# Design review of a minibinder for a Pre-C2HC domain-containing protein

The binder covered a face of the target's beta strands, where valine, leucine and isoleucine side chains lay among polar residues and arginine-bearing loops. The target was a Pre-C2HC domain-containing protein from Acanthoscelides obtectus, possibly a single domain of it. Every structure and outcome here was predicted, and none came from a binding measurement.

Target sequence: MPHHTFPLPSERNIHAVIRGVHATLSEIEIKEELQQRGYSPLHIIRLKRGGGVPMPLVVVILPKIEKSQQLFNEHELLGLAIRVEVQKNSRLIG

Starting binder, 64 residues: EVEIEIYKEGGRYFVRTNADEELGEEIANLFNYIQDNPSIYSFFDSEEDFEEWMLEFARRVLGQ

The predicted pose of the binder on its target:
């Protein structure tokens, strides 16, 4: 029996914005490639503007684990040059 | 059933939900990050288009 400390479910996830993901790449193709690289993406959601026009940006939500941190070092995906941005932490100053 | 409300107060978006409240706060932070980043936000044609995307986003994340 572990002591009374164990990982909390639904702890904070990592939200990444990935630029350079050309509109020809489906969310499924992106998911499969990330899984092949050992990531566990929870959601992959492409940004769209008015009329459903896809933008070259996707949001990837990942569990807050050490493997997910490696995503920010990726510079290529499916032959495309990409840039992975971390959402800045909100300032806690009132 | 999952209930989701996205609302704006003082120029900031908030997500209220009967599902995972912590996840709701996380995605609200994402929405505000996007609003504050002109290189992303300018892709949307209007606030209404952004709000439509935010709702779809929240439904997929919170409603599975």
């Amino acid at each position: 029996m572990p002591h009374h400390t164990f990982p909390l479910p639904s702890e904070r996830n990592i939200h990444a914005v990935i630029r350079g993901v050309h509109a020809t790449l489906s969310e499924i193709e992106i998911k499969e490639e990330l899984q092949q690289r050992g990531y566990s993406p929870l959601h992959i959601i492409r940004l769209k503007r008015g009329g459903g026009v896809p933008m070259p940006l996707v949001v990837v939500i990942l569990p807050k684990i050490e493997k997910s941190q490696q995503l920010f070092n990726e510079h290529e995906l499916l032959g495309l040059a990409i840039r992975v941005e971390v959402q800045k932490n909100s300032r806690l100053i009132g | 059933e999952v209930e989701i409300e996205i609302y704006k107060e003082g120029g900031r978006y908030f997500v209220r939900t009967n599902a995972d409240e912590e996840l709701g706060e996380e995605i609200a932070n994402l929405f505000n990050y996007i609003q504050d980043n002109p290189s992303i936000y300018s892709f949307f044609d209007s606030e209404e288009d952004f709000e439509e995307w935010m709702l779809e986003f929240a439904r997929r994340v919170l409603g599975q």

The binder met this face with three helices. Helix 1 ran past target N13, H15 and Q87, helix 2 covered target V17, R19 and M55 to L57, and helix 3 followed the target from H43 to G50. Each step made one or more swaps in the working design, meaning the best binder up to that point.

1. The first swap was F to W at position 57, in helix 3, where the phenylalanine had rested against target I45, V59 and I61. It was computed to be strongly unfavorable, and the starting design was kept. No reliable bound arrangement emerged. Tryptophan is also aromatic, but its larger ring system probably did not fit this hydrophobic patch.

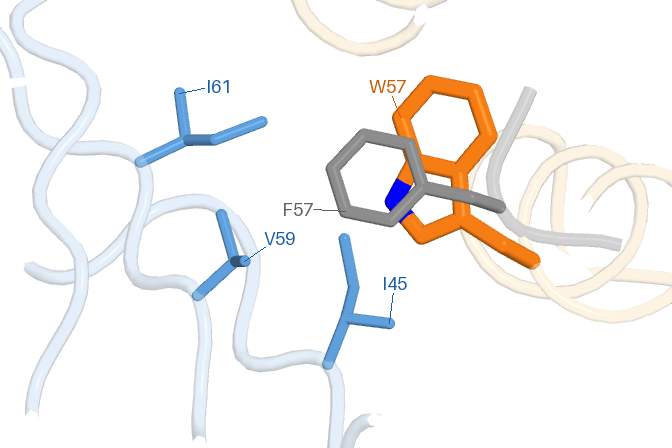
F to W at binder position 57 beside target I45, V59 and I61, with the old side chain gray, the new one orange and target residues blue. The close-ups each come from a single predicted structure, whose polar contacts are dashed; the text goes by what most predictions agree on, which may be fewer bonds.

2. In helix 1, E to S at position 22 replaced a glutamate that had only grazed target S10 and R12. The computed effect was very unfavorable, and the swap was dropped. The binder could no longer be placed with confidence. Losing a negative charge near target R12 may have mattered, but such light contact did not explain so large an effect.

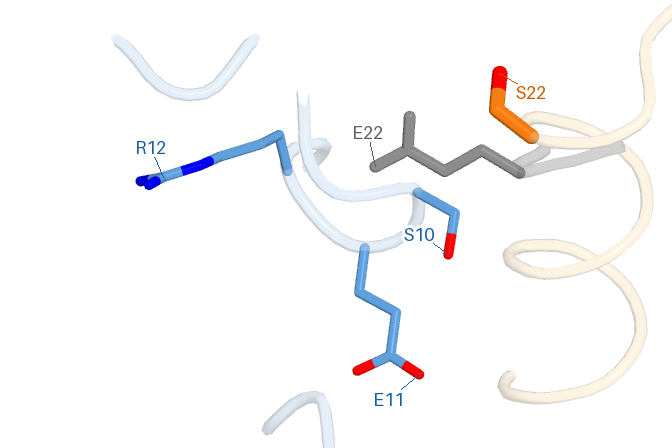
E to S at binder position 22, with target S10, E11 and R12.

3. R to H at position 60 altered a helix 3 arginine that had formed a salt bridge with target E27, hydrogen-bonded to the backbone of target I44 and leaned on target I45. This was computed to be highly unfavorable and was not kept. The binding geometry became uncertain. Histidine, shorter and mostly uncharged, presumably could not supply the same reach or charge pairing.

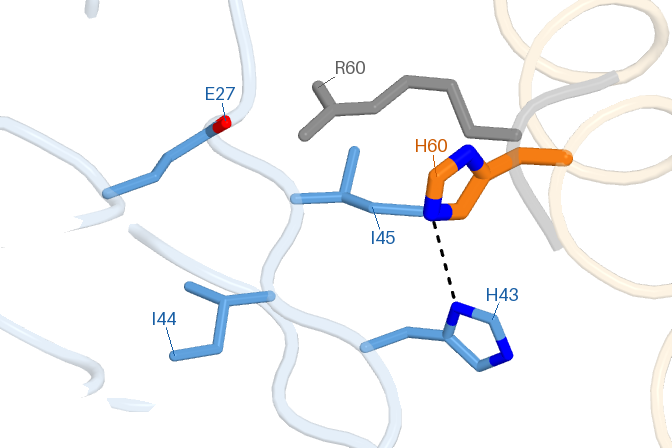
R to H at binder position 60, with target E27, H43, I44 and I45.

4. E to R at position 26 reversed a charge in helix 1, where the glutamate had hydrogen-bonded to target N13 and H15 while lying against the asparagine. The swap came out strongly unfavorable in the computation and was discarded, with no dependable model of the complex. Arginine probably could not replace glutamate as a hydrogen-bond acceptor, and it brought positive charge toward target R12.

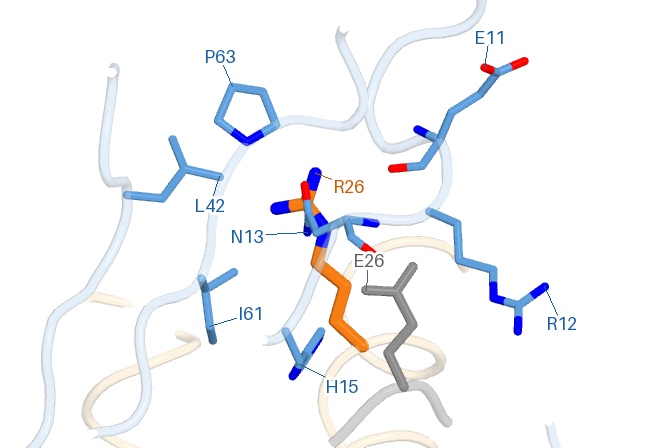
E to R at binder position 26, overlaid on the earlier design's pose near target R12, N13 and H15.

5. This step combined D to E at position 49, F to E at position 57 and V to A at position 61, all in helix 3. Binder D49 had touched target G50, binder F57 had covered target I45, V59 and I61, and binder V61 had met target H43 and I61. The set was computed to be very unfavorable and was left behind. Its contacts could not be established. Placing a charge on the hydrophobic patch was a plausible cause, although no swap was isolated.

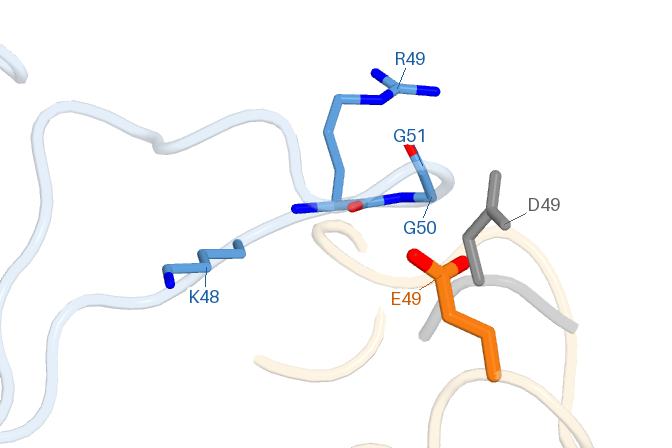
D to E at binder position 49, with target K48, R49, G50 and G51.

6. N to W at position 29 came with F to L at position 57 and V to A at position 61. Binder N29, in helix 1, had brushed target Q87 and S90, while the helix 3 pair had covered target H43, I45, V59 and I61. Computation found the combination unfavorable by a wide margin, so the working design stood. No convincing complex formed. Added bulk at the edge, thinner packing in the center, or both could have been responsible.

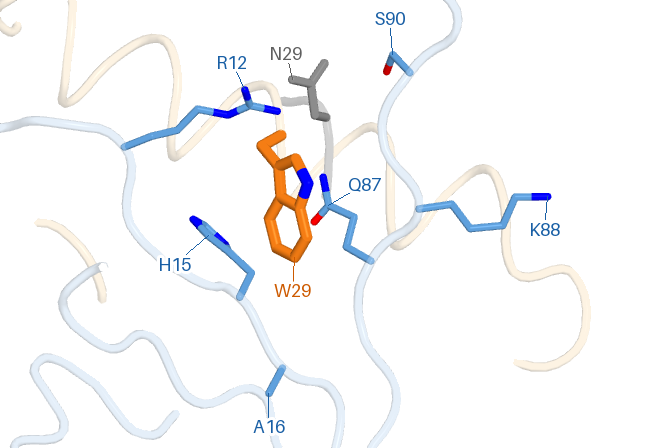
N to W at binder position 29, overlaid on the earlier design's pose near target R12, H15, Q87 and S90.

7. E to W at position 26 put a large aromatic group in place of the hydrogen-bond partner of target N13 and H15. It was computed to be strongly unfavorable and was rejected. The binder's placement was again unresolved. Arginine and tryptophan are both bulky and lack a carboxylate, so the site appeared to need glutamate's size, its chemistry or both.

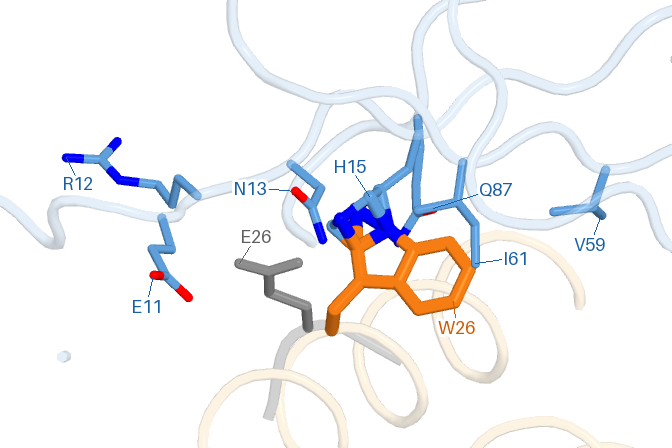
E to W at binder position 26, with target R12, N13, H15 and their neighbors.

8. The swaps here were L to Y at position 30, D to W at position 49 and R to P at position 60. Binder L30, in helix 1, had sat against target V59; in helix 3, D49 had met target G50, and R60 had engaged target E27, I44 and I45. Their joint effect was computed to be highly unfavorable, and none was retained. No trustworthy contacts could be read. Proline may have disturbed the helix as well as removing the salt bridge, but either aromatic residue could also have crowded the interface.

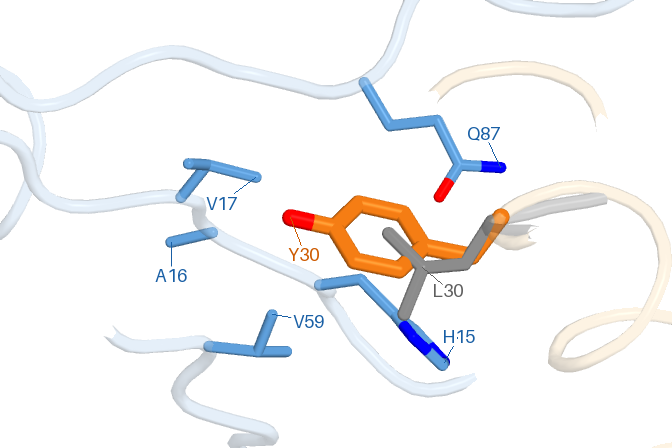
L to Y at binder position 30, overlaid on the earlier design's pose near target H15, V17 and V59.

9. I to R at position 40 changed a helix 2 residue that had nestled against target V17 and L57. The prediction was very unfavorable, leaving the starting sequence as the working design. The variant had no well-defined position on the target. A long, charged side chain likely suited neither these nonpolar partners nor nearby target R19.

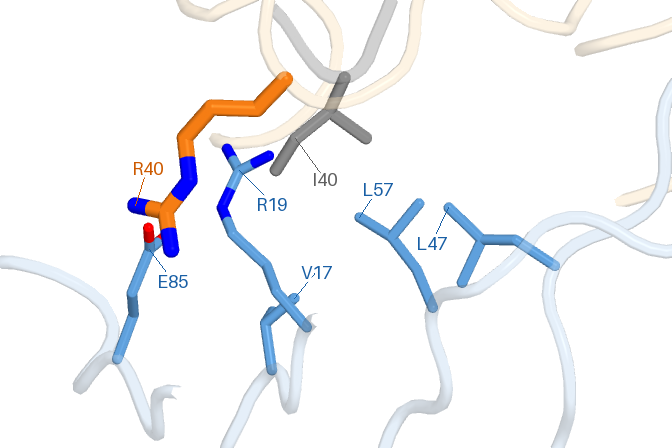
I to R at binder position 40, overlaid on the earlier design's pose near target V17, R19 and L57.

10. This step joined E to D at position 22 and N to D at position 29, both in helix 1, with D to K at position 45, in the loop after helix 2. The old residues had made only glancing contacts: E22 with target S10 and R12, N29 with target Q87 and S90, and D45 with target R49 and G50. The set was computed to be strongly favorable and became the working design. Binder D29 formed salt bridges with target R12 and R91, binder K45 lay against target R49, and binder D22 had no lasting contact. Binder W53 lost its packing with target I45, and the binder's own R12 came near the like-charged target R91. The new salt bridges were the likeliest benefit, though no single swap could be credited.

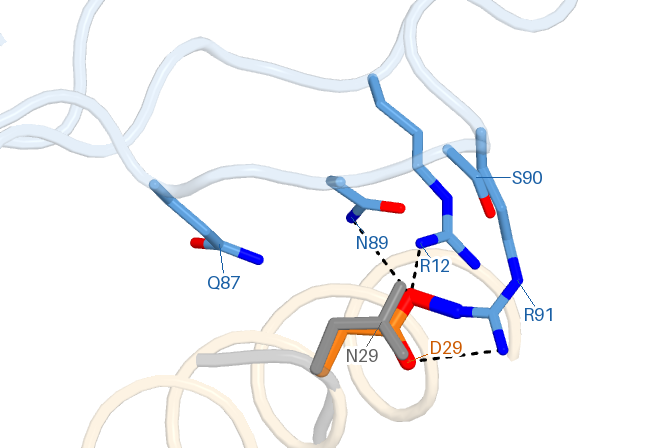
N to D at binder position 29, with target R12, Q87, S90 and R91.

11. F to E at position 43 replaced a helix 2 ring that had lain across target M55, P56 and L57. The swap was computed to be roughly neutral and was not adopted. The glutamate still touched target M55 and gained a salt bridge with target R49, while binder R12 no longer sat near target R91. Better electrostatics may have offset the lost packing.

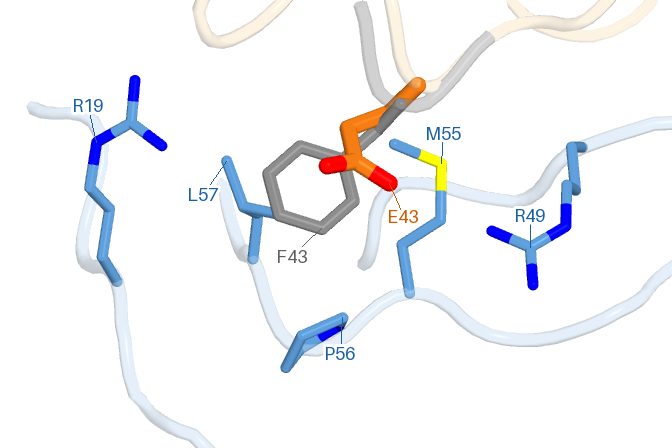
F to E at binder position 43, with target R19, R49, M55, P56 and L57.

12. E to K at position 25 reversed the charge of a helix 1 residue that had formed a salt bridge with target R12. The computed outcome was unfavorable, so glutamate stayed. Lysine found no steady partner. Losing the salt bridge probably outweighed any relief from the accompanying separation of binder R12 and target R91.

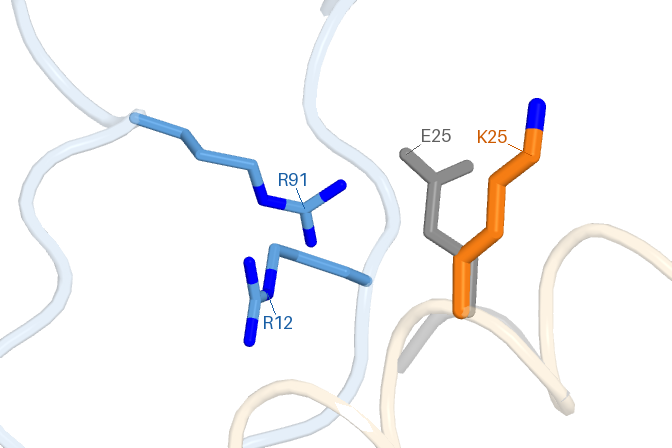
E to K at binder position 25, with target R12 and R91.

13. Q to R at position 35 changed a helix 1 residue that had made no persistent contact with the target. It was computed to be favorable and entered the working design. The arginine made no steady contact either, although binder D49 gained packing against target R49. The effect may have been indirect, as the contacts offered no clear explanation.

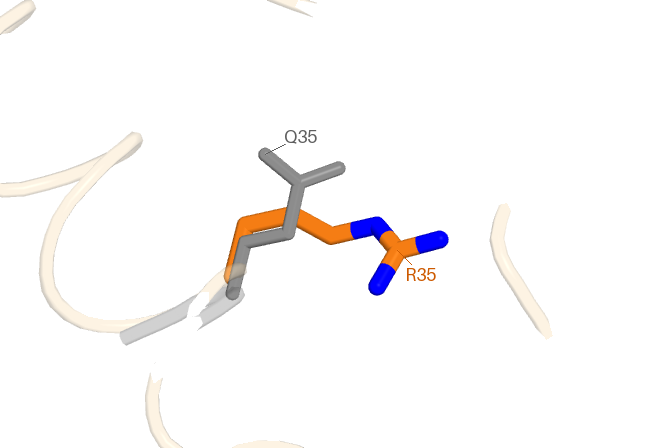
Q to R at binder position 35, with no target residue close enough to be drawn.

14. E to D at position 52 shortened a helix 3 side chain that had skimmed target G50 and G51. Computation showed essentially no change, and the working design kept glutamate. The aspartate had no stable contact, and binder Y33 lost a hydrogen bond to the backbone of target V86. This peripheral site seemed to accept either acid.

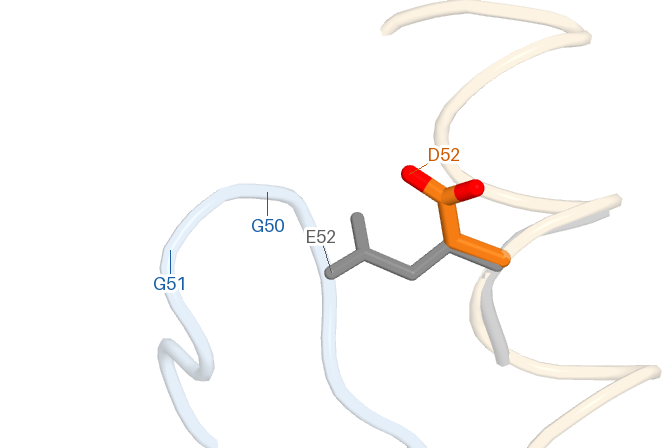
E to D at binder position 52, with target G50 and G51.

15. D to N at position 29 and K to D at position 45 restored starting residues, alongside F to E at position 43. Binder D29 had paired with target R12, binder K45 had rested on target R49 despite their like charges, and binder F43 had covered target M55 to L57. Together the swaps were computed to be very unfavorable and were discarded. Binder N29 merely brushed target Q87, E43 touched target M55 without its earlier salt bridge, and D45 still met target R49. Binder D20 gained a salt bridge with target R12, but binder E25 lost its own, and binder E26 lost its packing on target H15 and its bond to the backbone of target N13. Since the swap at position 43 had been neutral alone in an earlier working design, the reversions were the likelier cause, perhaps by loosening helix 1 from the target.

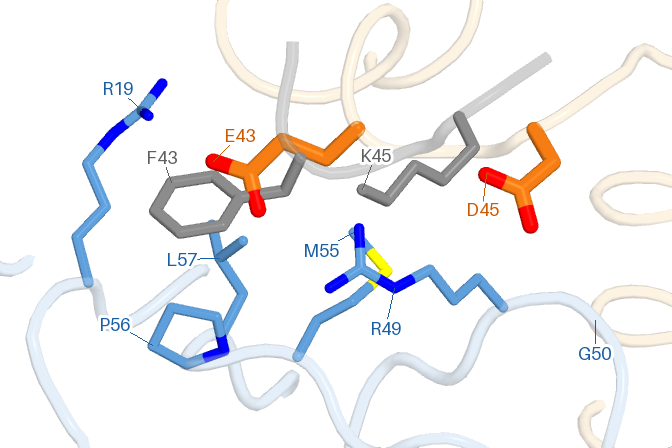
F to E at binder position 43 and K to D at position 45, with target R49, G50, M55, P56 and L57.

16. I to M at position 27 accompanied F to M at position 44 and D to A at position 49. Binder I27, in helix 1, had lightly touched target H15, and loop residue F44 had packed against target L47 and M55. Binder D49 had contacted target R49 and G50, hydrogen-bonding to the glycine's backbone. A strongly unfavorable result was computed, and the working design was unchanged. The complex could not be modelled reliably. Flexible methionines may have packed less well, and alanine lacks a hydrogen-bonding side chain, but these effects could not be separated.

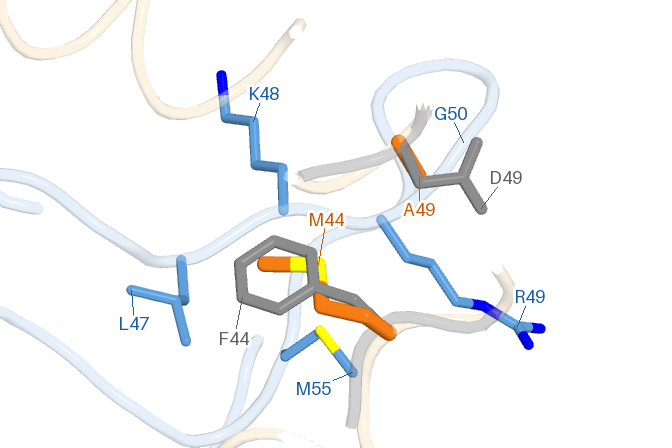
F to M at binder position 44 and D to A at position 49, with target L47, R49, G50 and M55.

17. This step made R to W at position 12, E to N at position 26 and S to A at position 39. Binder R12, in strand 2, had lacked a steady target contact. Binder E26 had lain against target R12, N13 and H15, hydrogen-bonding to the latter two, and binder S39, in helix 2, had hydrogen-bonded to target R19 through both side chain and backbone. The combination was computed to be highly unfavorable and was dropped. Its binding mode was uncertain. Loss of the carboxylate at position 26 fitted steps 4 and 7, although the missing serine hydroxyl or the new tryptophan could have contributed.

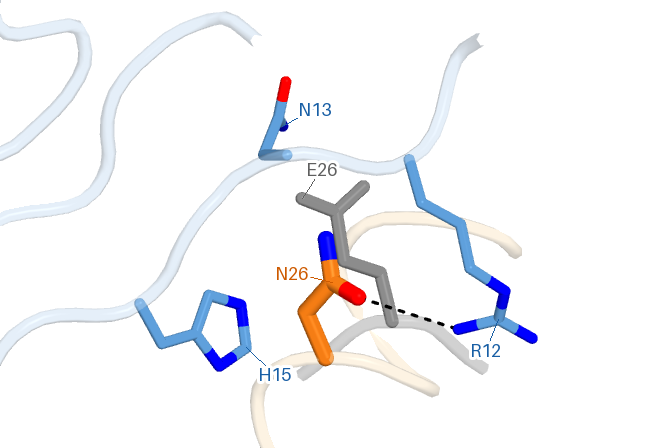
E to N at binder position 26, with target R12, N13 and H15.

The best design overall was the working design from step 13, computed to be far more favorable than the start, with a confidently predicted interface. It carried E to D at position 22, N to D at position 29, Q to R at position 35 and D to K at position 45.

Final binder: EVEIEIYKEGGRYFVRTNADEDLGEEIADLFNYIRDNPSIYSFFKSEEDFEEWMLEFARRVLGQ

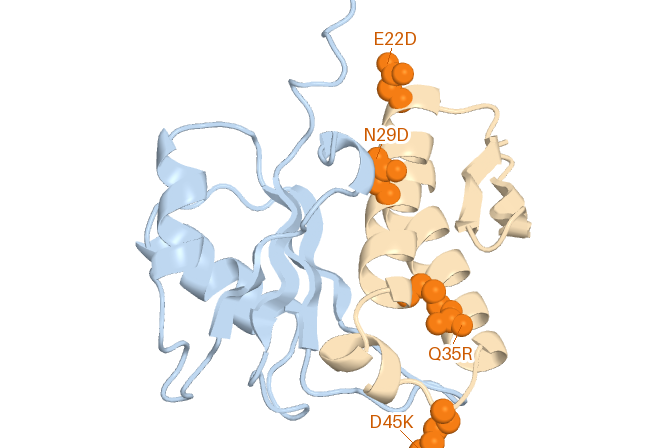
The whole final complex, with the target pale blue, the binder pale orange and side chains that differ from the start as orange spheres.

The predictions favored a closely fitted hydrophobic center, with binder L30, I40, F44, W53 and F57 covering target V17, I45, L47, M55, L57, V59 and I61. Single swaps supported phenylalanine at position 57 and a nonpolar residue at position 40. Binder L30, F44 and V61 changed only in groups, and W53 and Y33 were never varied, so the case for them rested mainly on modelled contacts.

Around that center, the predictions favored an acidic face on binder helix 1, with E25 and D29 toward target R12 and E26 bonded to target N13 and H15. They also favored an acid at binder position 22, arginine at position 60 to reach target E27 and, for unclear reasons, arginine at position 35. Binder S39 and D49 supplied hydrogen bonds that were not tested separately, while position 43 tolerated glutamate and position 52 aspartate. The changes predicted to be worth avoiding were extra bulk at position 57, charge in the hydrophobic center, positive residues facing target R12, and loss of the binder's E26 or R60.